Client: A phenylalanine stands out on a helix of my target, an NLP/P60 family protein from an unclassified Desulfosporosinus. How does my nanobody meet it?
Target, possibly one domain: MHILQIGSTGDDVIELQSTLSILKYKPGMTDGIYGVKTAFAVIQFQKDNGIVADGIVGPITWAYLQRLMATKTAFN
Starting nanobody: QVQLQESGGGLVQAGGSLRLSCAASGTISSNNAYGWYRQAPGKEREFVAAIFQDGITLYADSVKGRFTISRDNAKNTVYLQMNSLKPEDTAVYYCAVYPLNSETLEWFDYWGQGTQVTVSS

Computed backbone of the complex, before any changes:
Amino acid sequence: MHILQIGSTGDDVIELQSTLSILKYKPGMTDGIYGVKTAFAVIQFQKDNGIVADGIVGPITWAYLQRLMATKTAFN
Amino acid sequence: QVQLQESGGGLVQAGGSLRLSCAASGTISSNNAYGWYRQAPGKEREFVAAIFQDGITLYADSVKGRFTISRDNAKNTVYLQMNSLKPEDTAVYYCAVYPLNSETLEWFDYWGQGTQVTVSS
Repeated sequence: MHILQIGSTGDDVIELQSTLSILKYKPGMTDGIYGVKTAFAVIQFQKDNGIVADGIVGPITWAYLQRLMATKTAFN
Repeated sequence: QVQLQESGGGLVQAGGSLRLSCAASGTISSNNAYGWYRQAPGKEREFVAAIFQDGITLYADSVKGRFTISRDNAKNTVYLQMNSLKPEDTAVYYCAVYPLNSETLEWFDYWGQGTQVTVSS
């Protein structure tokens, strides 16, 4: 499991940003650069789901993202 | 339109302290974040600290425990308190504000022109 946080770059960050955008959180551009806007979106997601809102995507935050994406795909 | 002006930079001896200020003019949406970045000669700009409208703060590992970001919403001003300064903290420090427009749901990026911090040994 990869920890994603401000300063992270790469394909995992692109996937995170795309996921957040689909879930209607505003991470900024899907550019693979985890900046302040992506951190903002993660923090809002964490608050909404009762996760510690630290702006860091660890296993817990990622599992919640994946679960909600599966639910959204099932209804769309 | 938002304009940012940094102040508080200067020359300081290692171990010393400085407090940077960044005053924003213009209308800023309530959904926003402020950030401090720095760029040393010959290096890429790097993240230093961020503070969100709800008071959550994030710091680069290199400055944790030494730098504190804070904001005064009434003055539209963000601060960076820099303690225990080291020569490697020498850089131009840039303030940024990232408002999220509530109608268009689009981010805007506004940057200051920078303030020089020089830490001598």

Consultant: Numbering each chain sequentially, that is target Phe40, which lies against binder Phe52, Leu100 and Trp107. Nearby are the target's hydrophobic Ile6, Val36, Ala39 and Ile43, and its positively charged Lys26, Lys37 and Lys47. All structures and outcomes here are model predictions, so experiments might show something different.

Client: What about arginine in place of binder Asp54, with tyrosine in place of Ile56, both in CDR2?

Consultant: That is predicted to bind far worse, so the starting design stays. Asp54 forms a salt bridge with target Lys47, and Ile56 rests on target Ile43. The variant has no reliable modelled placement, so charge repulsion from arginine is only a guess.

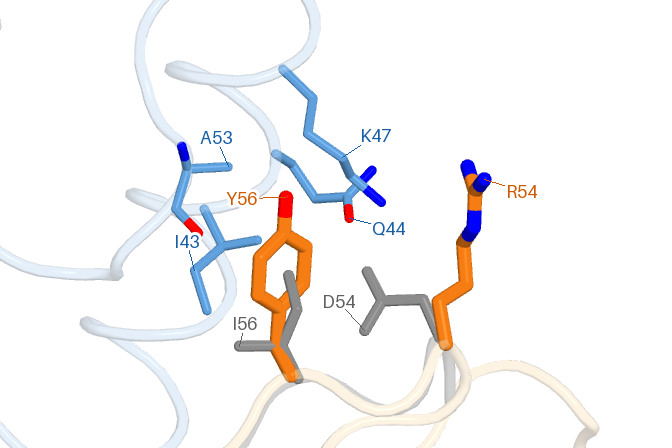
Arg54 and Tyr56 near target Ile43, Gln44, Lys47 and Ala53, with old side chains gray, new ones orange and target residues blue. Here and below, any dashes link polar atoms that lie close in one sampled model; the text follows the consensus of the predictions, so the two can differ.

Client: And glycine in place of Leu105, in the binder's CDR3?

Consultant: This is expected to help, and becomes the best design so far. Leucine leans on target Lys26, which glycine only grazes, while binder Ala50 gains contact with target Val36. Perhaps glycine's flexibility lets the binder settle differently.

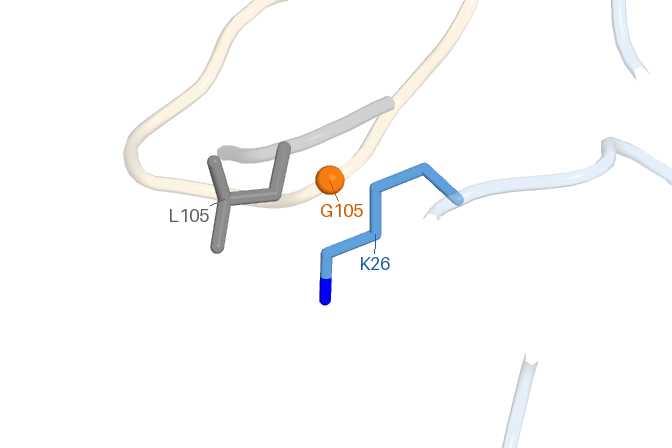
Glycine in place of Leu105, beside target Lys26.

Client: Building on that, glutamate in place of binder Asp54 and isoleucine in place of Leu100?

Consultant: The pair is expected to hurt and is dropped. Glutamate keeps the bridge to target Lys47 and adds a hydrogen bond to Gln44. In CDR3, isoleucine holds target Lys26 but loses Phe40, and the Ala50 contact goes. Losing Phe40 may be the cost, though neither change is isolated.

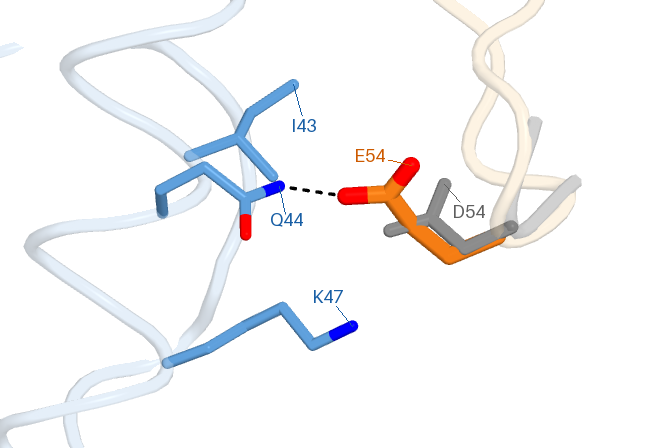
Glutamate in place of Asp54, near target Ile43, Gln44 and Lys47.

Client: How about aspartate in place of Asn32, in the binder's CDR1?

Consultant: Predicted binding is worse, so asparagine stays. Neither residue touches the target consistently, and the contacts leave this unexplained.

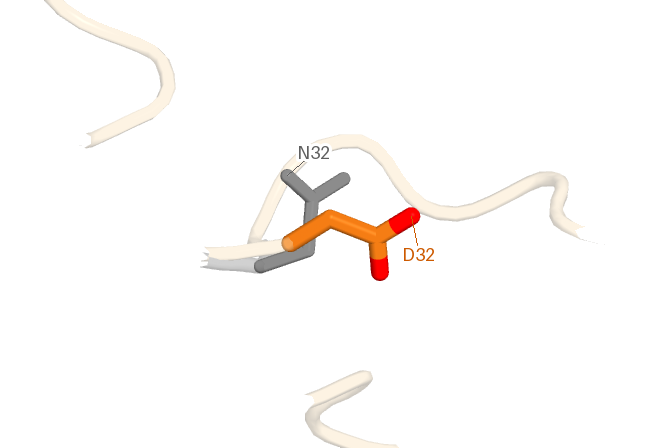
Aspartate in place of Asn32, with no target residue close enough to draw.

Client: Aspartate in place of binder Gly55, with phenylalanine in place of Tyr98?

Consultant: Together they are predicted to bind better, and both carry forward. Position 55, in CDR2, makes no lasting contact either way. In CDR3, Tyr98 lies against target Val36 and Lys37, while phenylalanine keeps only Val36 in this model. Ala50 also leaves Val36. A ring without the hydroxyl may suit that greasy spot, but the credit cannot be divided.

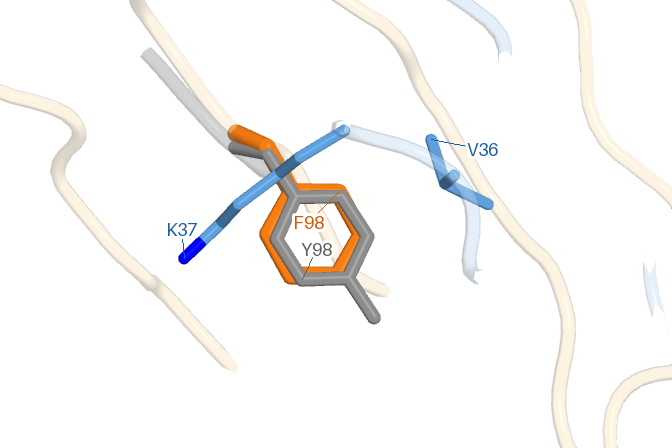
Phenylalanine in place of Tyr98, beside target Val36 and Lys37.

Client: Within the binder's CDR3, isoleucine in place of Pro99 and aspartate in place of Asn101?

Consultant: These are expected to help, and join the best design so far. Neither position has a stable target contact before or after. Altered loop shape or added negative charge near a lysine-rich surface could contribute, but that is conjecture.

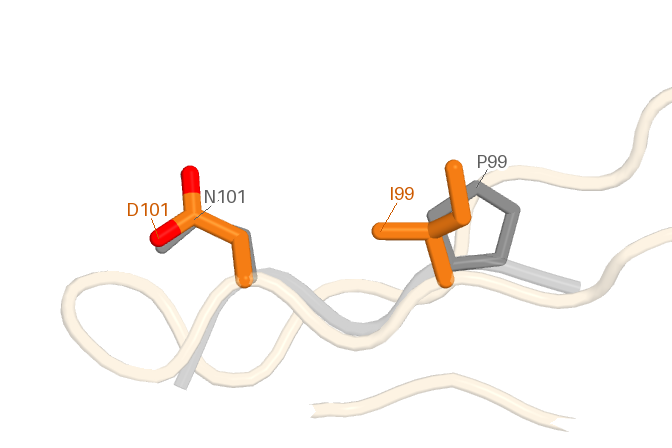
Ile99 and Asp101 replacing proline and asparagine, with no target residue close enough to draw.

Client: What of valine in place of binder Asn32, plus tryptophan in place of Phe52?

Consultant: That combination is predicted to bind much worse and is set aside. Asn32 now brushes target Phe40, which valine does not. Tryptophan, in CDR2, meets the same target residues as phenylalanine: Val36, Ala39, Phe40 and Ile43. The larger ring might fit awkwardly, but the contacts hardly explain so large a loss.

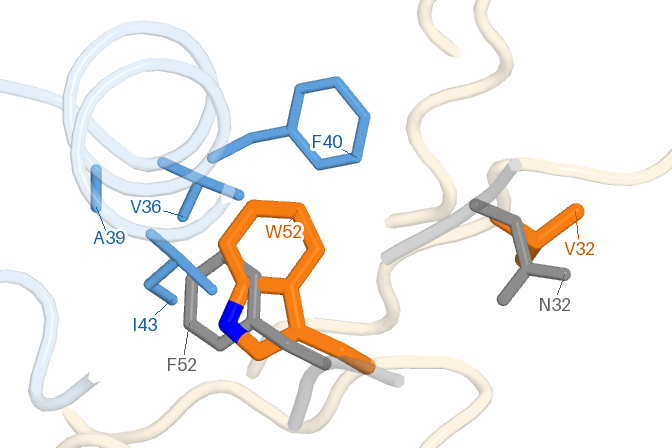
Trp52 and Val32 replacing phenylalanine and asparagine, with target Val36, Ala39, Phe40 and Ile43.

Client: Phenylalanine in place of Trp107 and glutamate in place of Asp109, both in the binder's CDR3?

Consultant: Expect these to hurt badly, so neither is kept. Trp107 lies against target Lys37 and Phe40 and hydrogen-bonds to the backbone of Lys26. Phenylalanine touches all three, but its ring has no hydrogen-bond donor. Glutamate preserves aspartate's salt bridge to Lys37 and also leans against it, making the missing hydrogen bond the likelier cause.

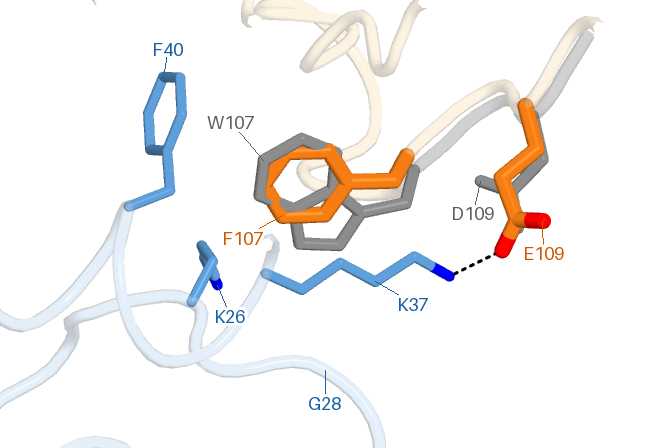
Phe107 and Glu109 replacing tryptophan and aspartate, among target Lys26, Gly28, Lys37 and Phe40.

Client: Suppose tryptophan in place of binder Phe52 comes with tyrosine in place of Asp54?

Consultant: The variant is predicted to bind worse and is not adopted. Tryptophan adds target Ile6 and a hydrogen bond to the Val36 backbone. Tyrosine trades the salt bridge for contact with target Ile43 and Lys47 and a hydrogen bond to Gln44. Binder Gln53 gains target Phe40 and Ile43, while Phe98 loses Lys37, which it touches in the best design so far. More contacts need not mean a better fit.

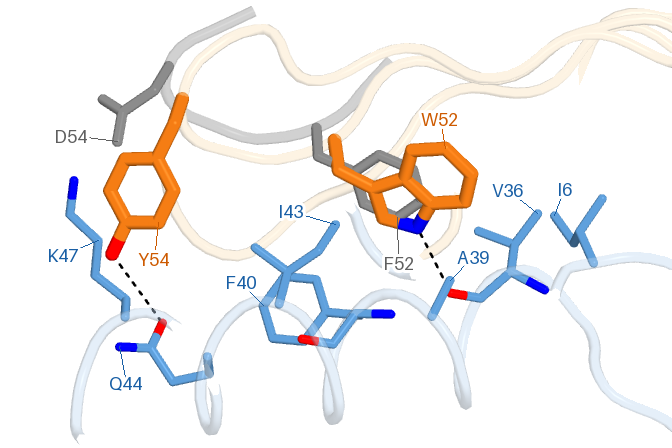
Trp52 and Tyr54 replacing phenylalanine and aspartate, with target Ile6, Val36, Ala39, Phe40, Ile43, Gln44 and Lys47.

Client: Leucine in place of binder Ala33, in CDR1, with tyrosine in place of Trp107?

Consultant: Far worse binding is predicted, so both are discarded. Leucine presses on target Val36 and Phe40, which alanine only skims. Tyrosine keeps the backbone hydrogen bond and touches target Lys26 and Lys37, but loses Phe40. Tryptophan may be valuable for doing both jobs, although crowding by leucine could also matter.

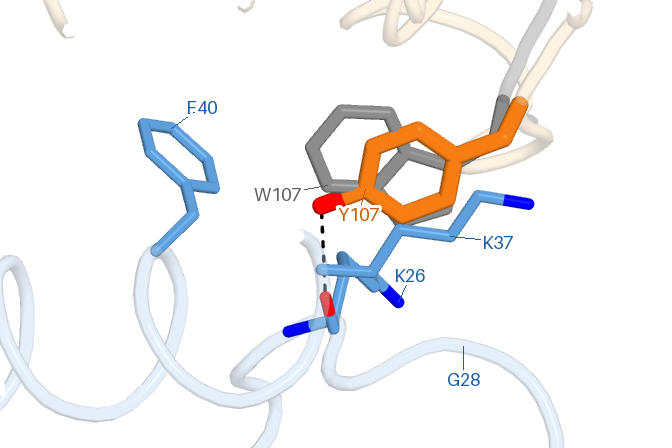
Tyrosine in place of Trp107, among target Lys26, Gly28, Lys37 and Phe40.

Client: What does glycine in place of binder Asp54 do alone?

Consultant: It is expected to make little difference, and aspartate stays. The bridge to target Lys47 disappears, as does binder Phe98's contact with Lys37. That bridge therefore seems dispensable, perhaps because water competes for both charges.

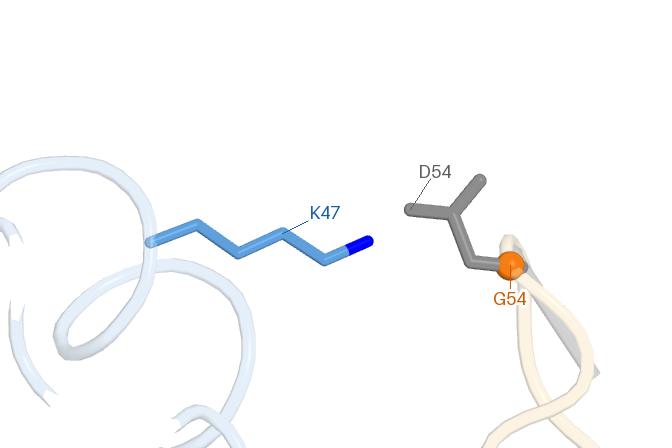
Glycine in place of Asp54, near target Lys47.

Client: Tyrosine in place of binder Gly105, with aspartate in place of Trp107?

Consultant: This is expected to hurt greatly and is not carried forward. Tyrosine loses glycine's faint touch on target Lys26. Aspartate forms a salt bridge with target Lys37 but gives up tryptophan's hydrogen bond and ring contacts. Binder framework Tyr37 gains target Val36. The new charge pair apparently cannot replace the large ring.

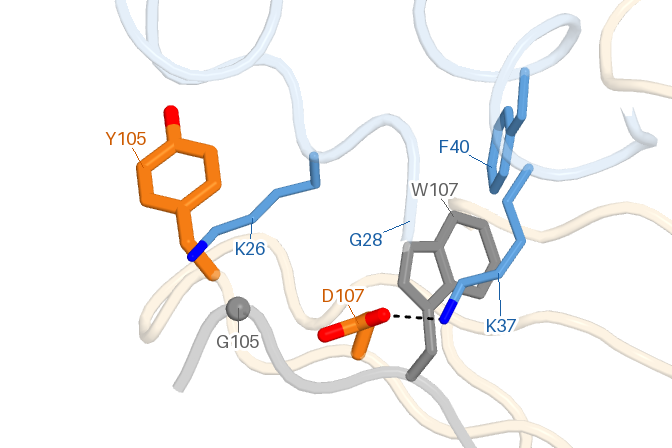
Asp107 and Tyr105 replacing tryptophan and glycine, with target Lys26, Gly28, Lys37 and Phe40.

Client: Methionine in place of binder Ala33 and isoleucine in place of Phe98?

Consultant: Predicted binding gets worse, so neither stays. Methionine reaches further onto target Val36 and Phe40 than alanine, while isoleucine keeps Lys37 but loses Val36. Binder Trp107 gains side contact with target Lys26, but Phe52 slips off Val36 and Ala39. Either change might disturb the hydrophobic cluster.

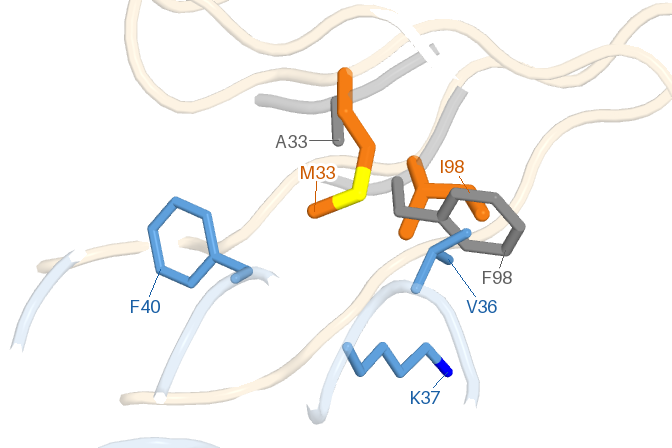
Ile98 and Met33 replacing phenylalanine and alanine, near target Val36, Lys37 and Phe40.

Client: Leucine in place of binder Phe98, with valine in place of Gly105?

Consultant: They are expected to hurt, and the best design so far stands. Leucine retains target Val36 and Lys37, valine meets Lys26 more fully than glycine, and binder Ala50 regains Val36. However, binder Leu100 leaves target Phe40. That loss, or the missing aromatic ring, may be responsible.

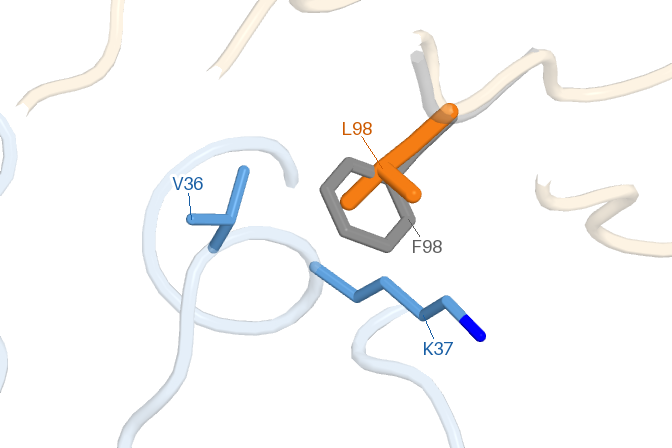
Leucine in place of Phe98, beside target Val36 and Lys37.

Client: And tyrosine in place of binder Ile56, on its own?

Consultant: It is predicted to bind worse, so isoleucine remains. Isoleucine nestles against target Ile43 and Ala53. Tyrosine keeps Ile43 but swaps Ala53 for the target's Asp54, hydrogen-bonding to its backbone. A compact hydrophobic side chain probably suits this spot better.

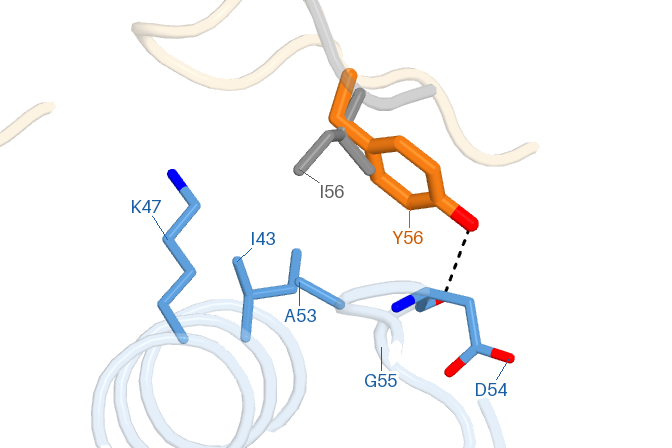
Tyrosine in place of Ile56, near target Ile43, Lys47, Ala53, Asp54 and Gly55.

Client: Tyrosine in place of binder Gly105, by itself?

Consultant: Predicted binding is essentially unchanged, and glycine stays. Tyrosine rests on target Lys26, which glycine scarcely reaches, while binder Leu100 loses target Phe40. These effects may cancel. Tyrosine's tolerance here points to Asp107 as the problem in their earlier pairing.

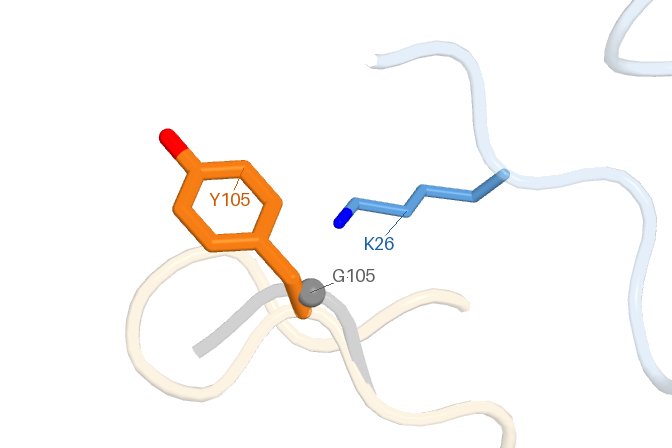
Tyrosine in place of Gly105, beside target Lys26.

Client: Which design is best overall?

Consultant: The one carrying Asp55, Phe98, Ile99, Asp101 and Gly105. It has a confidently modelled interface and is predicted to bind far better than the start.
Final nanobody: QVQLQESGGGLVQAGGSLRLSCAASGTISSNNAYGWYRQAPGKEREFVAAIFQDDITLYADSVKGRFTISRDNAKNTVYLQMNSLKPEDTAVYYCAVFILDSETGEWFDYWGQGTQVTVSS

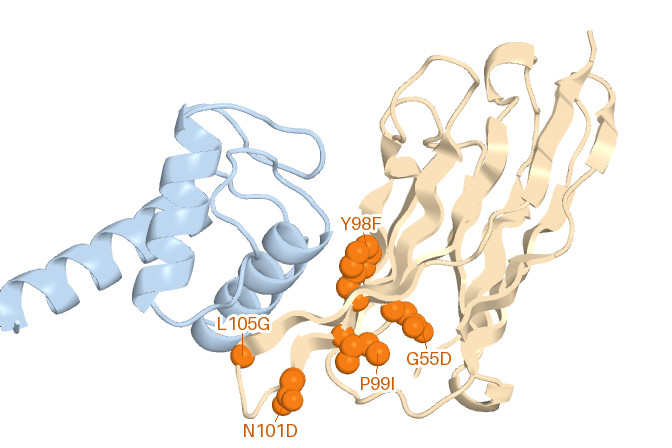
The final complex, target pale blue and binder pale orange, with side chains that differ from the start as orange spheres.

Client: So what does this target want from a binder?

Consultant: The predictions favor hydrophobic cover around target Val36 and Phe40, from binder phenylalanines at 52 and 98 and leucine at 100. They favor tryptophan at 107, which combines contact with Phe40 and a hydrogen bond to the Lys26 backbone, and isoleucine at 56, against target Ile43 and Ala53. Framework Phe47 and CDR2 Leu58 cover target Ile6, and Asp109 pairs with Lys37, though no trial isolates their value. Binder position 105 needs no side chain, and the salt bridge from 54 looks optional.

The predictions argue against aspartate at binder position 32 and tyrosine at 56. They also discourage replacing Trp107, enlarging Ala33 or Phe52, or making 98 aliphatic, although that evidence comes from paired changes.